# Substitutions in a minibinder against a Moraxellaceae DUF2171 protein

A tryptophan on a β-strand, with a methionine and a loop phenylalanine nearby, marked the binding site on this DUF2171 domain-containing protein from Moraxellaceae. A 94-residue minibinder met it with helices 3 and 4. All structures here were modelled, so every effect on binding is a prediction rather than a measurement.

Target sequence: MDLAEQLAVFAEKGNQQRIHLTDGRTLQGWIMEIREDDLLMSTGFSEKQGKDDWIPFTSIHLDQLQYWDTQQSLWAPFTIDPQ

Starting binder: SRPLTPEEAERDAEAAEIFKGAAGEIIAEARDRGIPAERLFAALLALLREASRYLSPEKIRVLVSVIIEHAGLSLDQKRRLHEERLRIEERMAQ

Backbone model:
């Protein structure tokens, strides 16, 4: 399964996703779309701070993907299968 | 665009709570009755379009986030919701 396919599976995990960017930012919200080399991240759950950004896969720490597991009430890791 | 007066902001926030409540009721009823996912999504889109007649763009984004948070949308449905929000915002800017 290629990287974009795995990130599409990640985007459907939990009711929120958290990603850590190589520039040090942490984005928390929802992945809205997956393309070949980037994804659309919405962080708009705050009424005054919401925005949508296209995030290149190369700017994401792929070993630090997390989703909110509502049954366990915790941020659970999502593992990308290294190829 | 100009800032809302305090009275306008209060009405906007009040309307937003009404529409957030309506979205929650639609989602809960669909879950209880086993409504097909595409029919639930169609109902939520209709709600969003109606809400656009009353809410500021900021509150439309809040309503969208509530829908995403609670409705269990597929990635395709989230993309379609995002596109509709953009169309609504474009109309509001005119």
């Amino acid at each position: 399964m290629d990287l974009a396919e795995q990130l599409a599976v990640f985007a459907e995990k939990g009711n929120q996703q958290r990603i850590h960017l190589t520039d040090g930012r942490t984005l928390q919200g929802w992945i809205m779309e997956i393309r070949e080399d980037d994804l659309l991240m919405s962080t708009g759950f705050s009424e005054k701070q919401g925005k949508d950004d296209w995030i290149p896969f190369t700017s994401i720490h792929l070993d630090q993907l997390q989703y909110w597991d509502t049954q366990q009430s915790l941020w659970a890791p999502f593992t990308i299968d290294p190829q | 665009s100009r800032p809302l007066t305090p009275e306008e902001a209060e009405r906007d926030a009040e309307a937003a709570e009404i529409f957030k409540g309506a979205a929650g009721e639609i989602i809960a009823e669909a879950r209880d009755r086993g409504i097909p996912a595409e029919r639930l999504f169609a109902a939520l889109l209709a709600l969003l379009r109606e809400a656009s007649r009353y809410l500021s763009p900021e509150k439309i984004r809040v309503l969208v986030s509530v829908i995403i948070e609670h409705a269990g949308l597929s990635l395709d449905q989230k993309r379609r919701l995002h596109e509709e929000r953009l169309r609504i915002e474009e109309r509001m800017a005119q």

Each variant was built from the incumbent, the best design so far, and compared with it. Substitutions were always in the binder.

## Arg85 to Glu

Arg85, on helix 4, formed a salt bridge with target Asp52. With Glu there, the variant ranked worse. No reliable complex emerged, but the reversal probably turned attraction into repulsion.

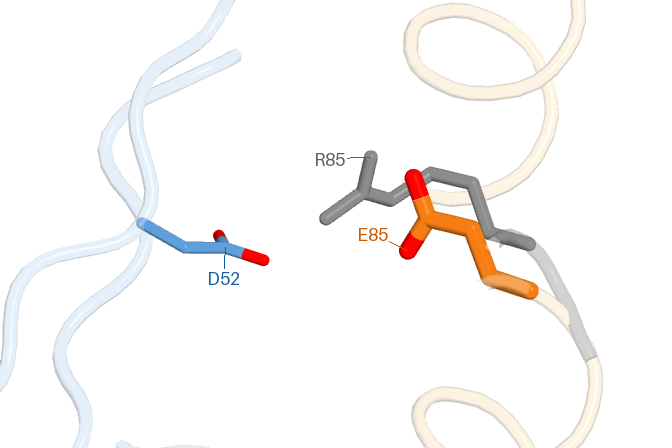
Arg85 to Glu beside target Asp52, with the old side chain gray, the new one orange and the target blue. Dashes in these pictures mark polar contacts in a single prediction; a bond that most other predictions lack is treated as absent in the text.

## Leu75 to Lys

Leu75, on helix 4, nestled among target Ala8, Ala11, Glu12, Met32 and Ile34, its backbone hydrogen-bonded to Glu12. The Lys variant was predicted to bind more weakly. Its placement was uncertain, though burying a charge in this mostly nonpolar pocket would be costly.

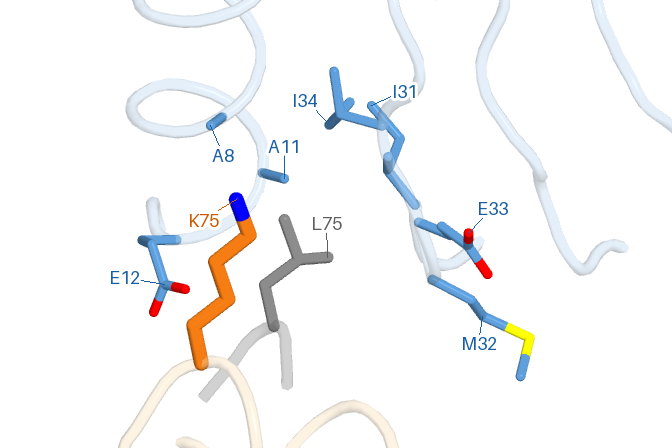
Leu75 to Lys among target Ala8, Ala11, Met32 and Ile34.

## Ile68 to Tyr

Ile68, on helix 3, rested against target Trp30 and Met32. Tyr ranked worse and gave no trustworthy pose. Its long, rigid ring may not have fitted between the helix and the target strand.

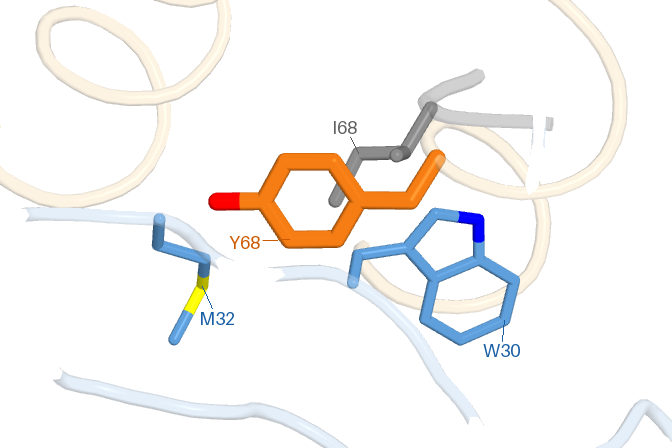
Ile68 to Tyr with target Trp30 and Met32.

## Arg61 to Ser, Glu69 to Tyr and Lys78 to Tyr

On helix 3, Arg61 paired with target Asp52 and hydrogen-bonded to the Gly50 backbone, while Glu69 hydrogen-bonded to target Asn15 and Gln16 and touched Trp30. On helix 4, Lys78 bonded to the backbones of target Ala11 and Ile31 and lay against Met32. Replacing all three ranked worse, with the pose unresolved. Lost polar contacts were a plausible cause, but no single substitution could be blamed.

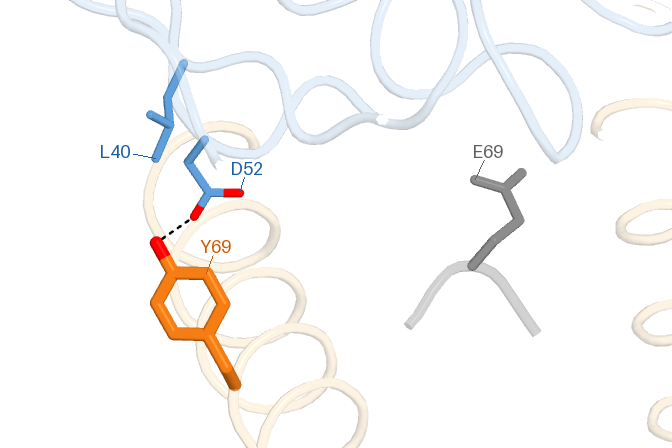
Glu69 to Tyr with target Leu40 and Asp52, the old binder overlaid on the new pose.

## Ser74 to Tyr, Leu75 to Asp and Lys78 to Val

Loop residue Ser74 grazed target Glu12, Leu75 filled the pocket, and Lys78 reached the target backbone. Weaker binding was predicted for this combination, without a dependable pose. Asp likely suited the pocket poorly, and Val lacked a side-chain hydrogen-bond donor, though their effects were not separated.

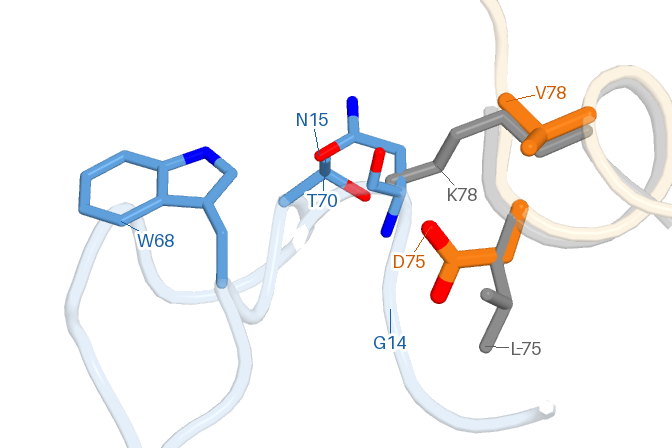
Leu75 to Asp and Lys78 to Val with target Gly14, Asn15, Trp68 and Thr70, the old binder overlaid.

## His82 to Pro

His82, on helix 4, lay against target Met32, Leu40 and Asp52. The Pro variant ranked worse and could not be placed confidently. Proline probably disturbed the helix besides removing the histidine's packing.

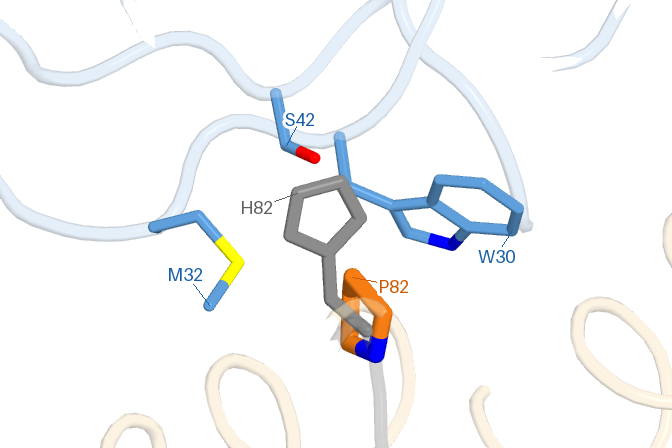
His82 to Pro with target Trp30, Met32 and Ser42, the old binder overlaid.

## His82 to Val

Val replaced the same histidine, which spanned target Met32, Leu40 and Asp52. It too ranked worse, its pose uncertain. Both results suggested that this partly greasy, partly charged patch preferred histidine's reach and polarity.

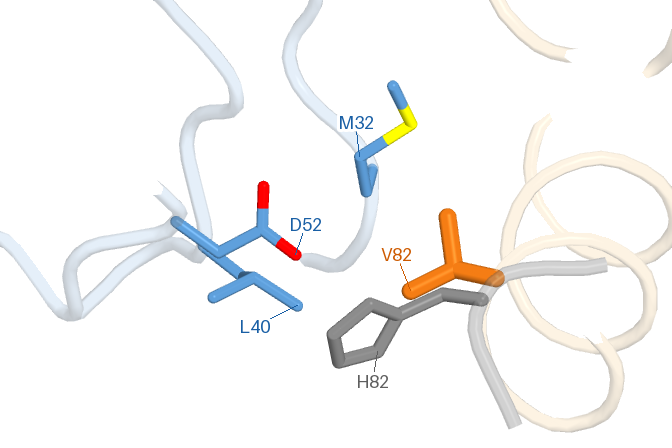
His82 to Val with target Met32, Leu40 and Asp52.

## Leu75 to Phe

Phe took the place of Leu75 between the target's helix and its Met32 and Ile34. Predicted binding weakened, and the geometry was unreliable. Hydrophobicity alone seemed insufficient, perhaps because a broad, flat ring fitted the pocket less well than branched leucine.

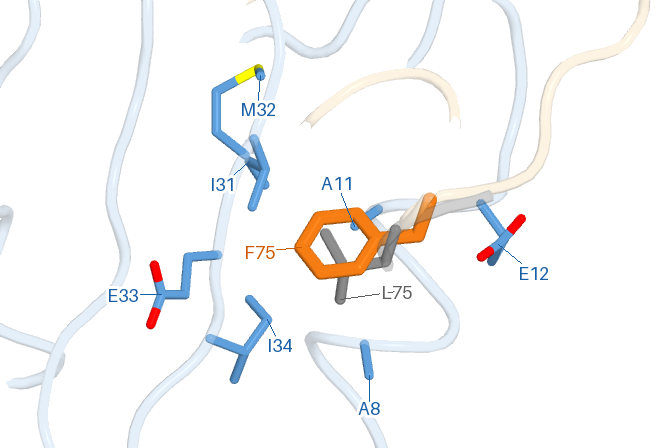
Leu75 to Phe among target Ala8, Ala11, Met32 and Ile34.

## Arg61 to Glu

Arg61, the partner of target Gly50 and Asp52, became Glu. The variant ranked worse, with no settled pose. A carboxylate could not donate the hydrogen bond and presumably repelled Asp52.

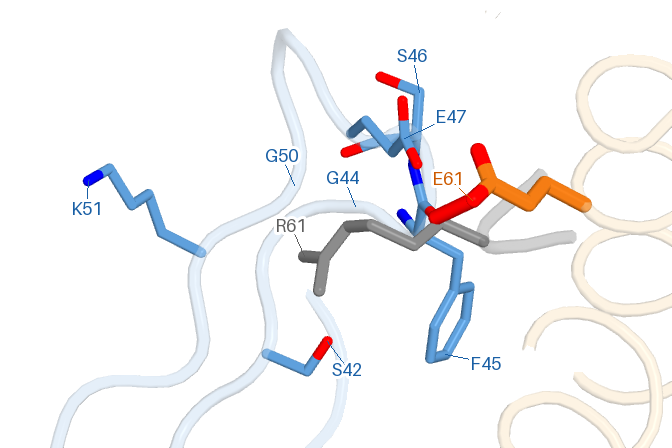
Arg61 to Glu near target Ser42, Phe45, Gly50 and Lys51.

## Arg61 to Leu

Uncharged Leu replaced the same arginine beside target Gly50 and Asp52. It was also predicted to bind more weakly. Although its contacts were uncertain, this suggested that losing arginine's reach and polar bonds mattered even without repulsion.

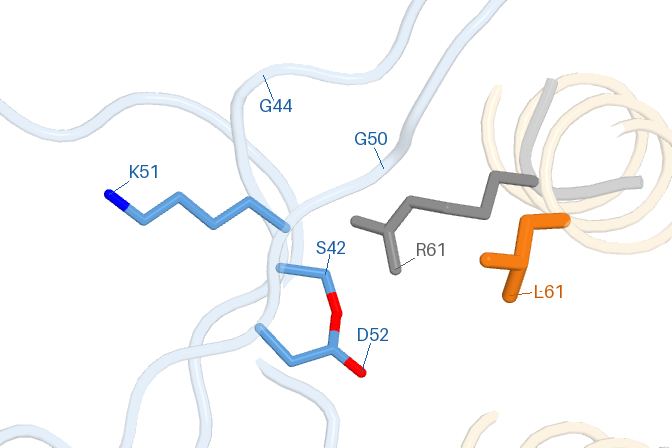
Arg61 to Leu near target Gly50, Lys51 and Asp52.

## Val62 to Arg, Glu69 to Asn and Arg79 to Asn

Val62, on helix 3, had no consistent partner, and Glu69 met target Asn15, Gln16 and Trp30. Arg79, on helix 4, leaned on target Glu33 and shared a backbone-to-backbone hydrogen bond with Met32. The combination ranked worse, leaving the starting design as incumbent. Without a credible pose, the contacts offered no explanation.

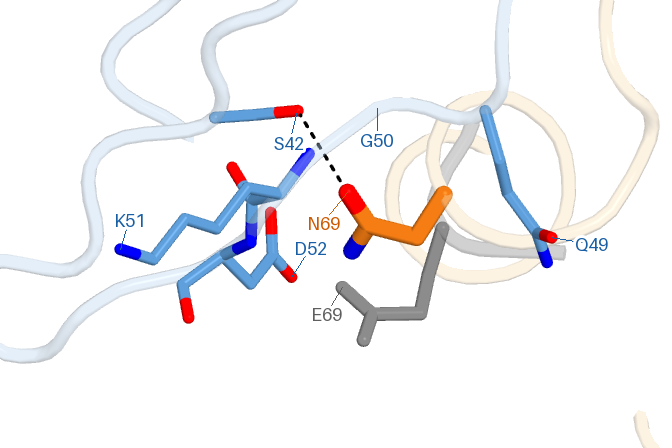
Glu69 to Asn with target Ser42, Lys51 and Asp52, the old binder overlaid.

## Ser65 to Gly

Ser65, on helix 3, sat against target Trp30 and Phe45. The Gly variant ranked far better and became the incumbent.

Gly65 only brushed those rings, but binder Val64 now packed against Phe45, and Arg61 traded its bond to target Gly50 for bonds to the backbones of Thr43 and Lys51. Glycine usually costs helix stability, yet removing the side chain here probably let the helix settle closer, so that its neighbours engaged the target more fully.

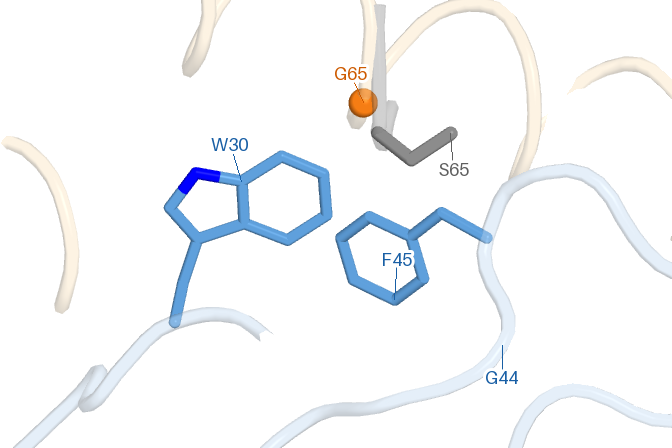
Ser65 to Gly with target Trp30, Gly44 and Phe45.

## Arg79 to Pro

Arg79 touched target Glu33 and bonded through its backbone to Met32. Pro ranked far worse than the new incumbent and left the pose in doubt. Lacking an amide hydrogen, it likely disrupted that bond, helix 4, or both.

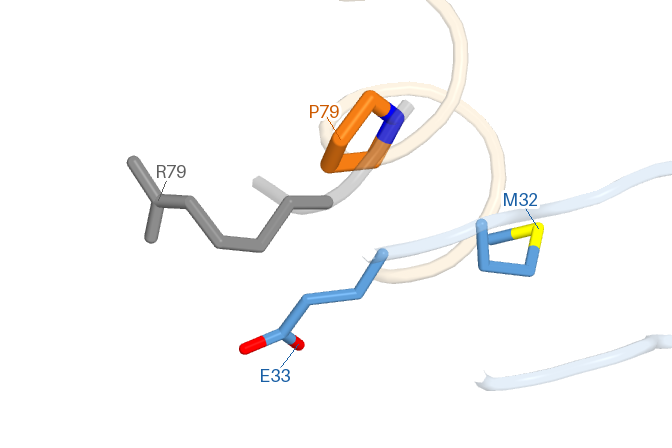
Arg79 to Pro with target Met32 and Glu33.

## Glu69 to Ala

In the incumbent, Glu69 only skimmed target Asn15, Gln16 and Trp30. Trimming it to Ala ranked worse. Ala69 made a backbone hydrogen bond to Asn15, so the contacts did not readily explain the decline.

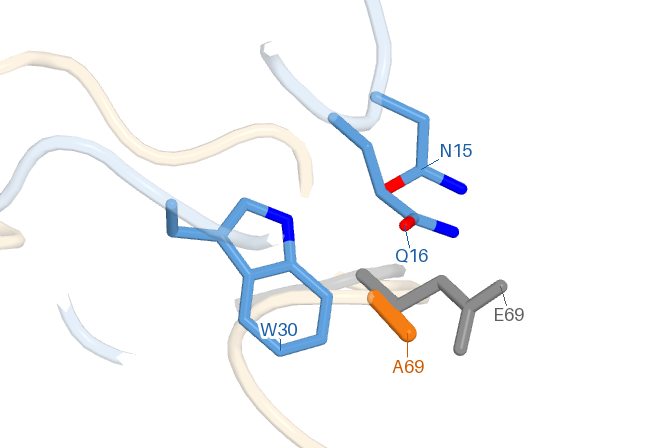
Glu69 to Ala with target Asn15, Gln16 and Trp30.

## Ser74 to Tyr

Ser74, just before helix 4, made glancing contact with target Glu12. The Tyr variant was predicted to bind far more weakly, and its placement was unreliable. So light a contact hardly accounted for that, but serine often caps a helix and may have helped position Leu75.

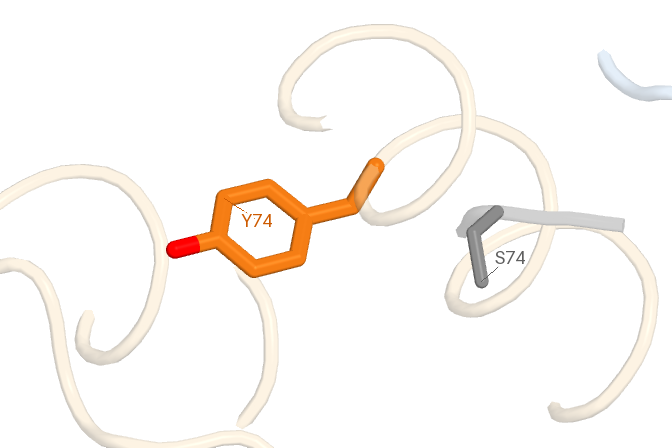
Ser74 to Tyr, the old binder overlaid on the new pose.

## Leu75 to Pro

Leu75 still occupied the pocket, its backbone bonded to target Glu12. With Pro, the design ranked far worse and had no convincing pose. Proline probably sacrificed both the deep packing and the hydrogen bond.

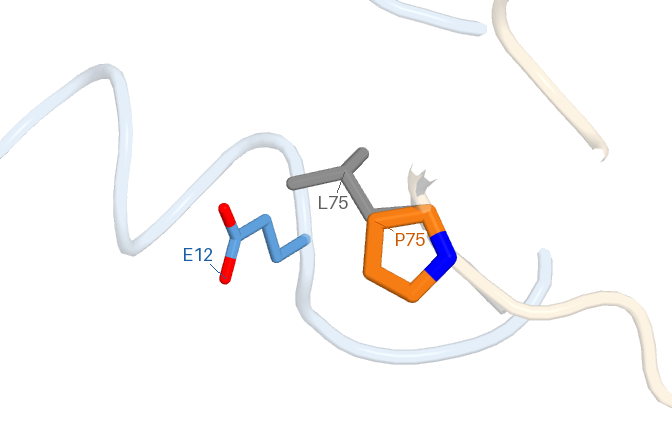
Leu75 to Pro with target Glu12, the old binder overlaid.

## Ala9 to Glu, Val62 to Ala and Lys78 to Arg

Ala9, on helix 1, made no lasting target contact, Val62 grazed target Phe45, and Lys78 bonded to the backbones of target Ala11 and Ile31 while touching Met32. This variant ranked better, and all three substitutions were carried forward.

Glu9 had no steady partner either, and Ala62 and Arg78 kept their predecessors' contacts. Arginine's broader head may have bridged the backbone carbonyls more comfortably, but the contacts did not explain the gain, and no substitution was tested alone.

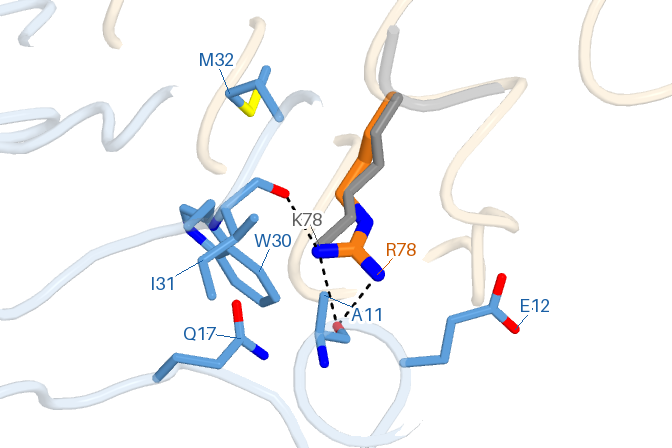
Lys78 to Arg with target Ala11, Ile31 and Met32.

## Ile68 to Leu

Ile68 packed against target Trp30 and Met32. Its isomer Leu was predicted to bind more tightly and was kept. Leu68 retained both contacts and added target Phe45, while binder Arg78 gained a hydrogen bond to target Gln17 and packing against Trp30. Moving the branch point outward likely improved the fit without the bulk of Tyr.

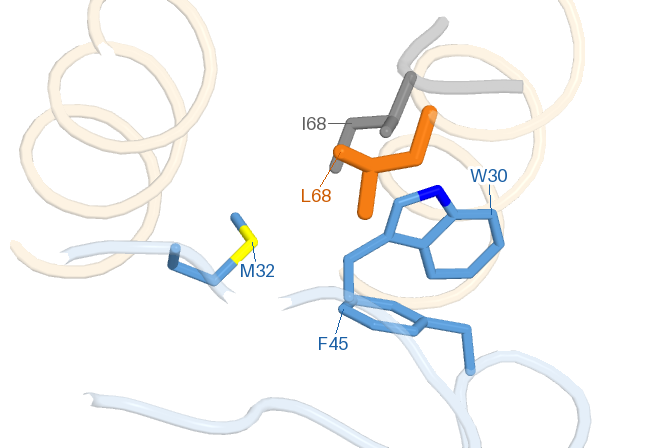
Ile68 to Leu with target Trp30, Met32 and Phe45.

## What the predictions favored

The best design overall combined Ala9 to Glu, Val62 to Ala, Ser65 to Gly, Ile68 to Leu and Lys78 to Arg. It ranked far better than the start and had a confidently modelled interface.

Final binder: SRPLTPEEEERDAEAAEIFKGAAGEIIAEARDRGIPAERLFAALLALLREASRYLSPEKIRALVGVILEHAGLSLDQRRRLHEERLRIEERMAQ

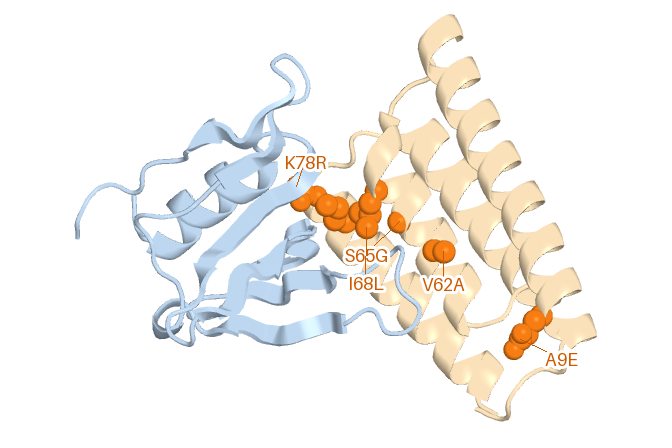
The final complex, target pale blue and binder pale orange, with side chains that differ from the start as orange spheres.

Against target Trp30, Met32 and Phe45, the predictions favored a closely fitting helix, with Gly at binder position 65 between aliphatic Val64 and Leu68. The pocket lined by target Ala8, Ala11 and Ile34 preferred Leu75 over the charged, aromatic and proline alternatives tried. His82 suited the mixed patch around target Leu40.

Around that core, the models favored long, positive side chains: Arg61 and Arg85 for target Asp52, and Arg78, selected only in combination, for the target backbone and a salt bridge with Glu12. They also favored keeping Ser74 and Glu69 despite their light contacts. They argued against acids facing Asp52, bulky rings at binder positions 68, 74 and 75, and proline along the binding face of helix 4.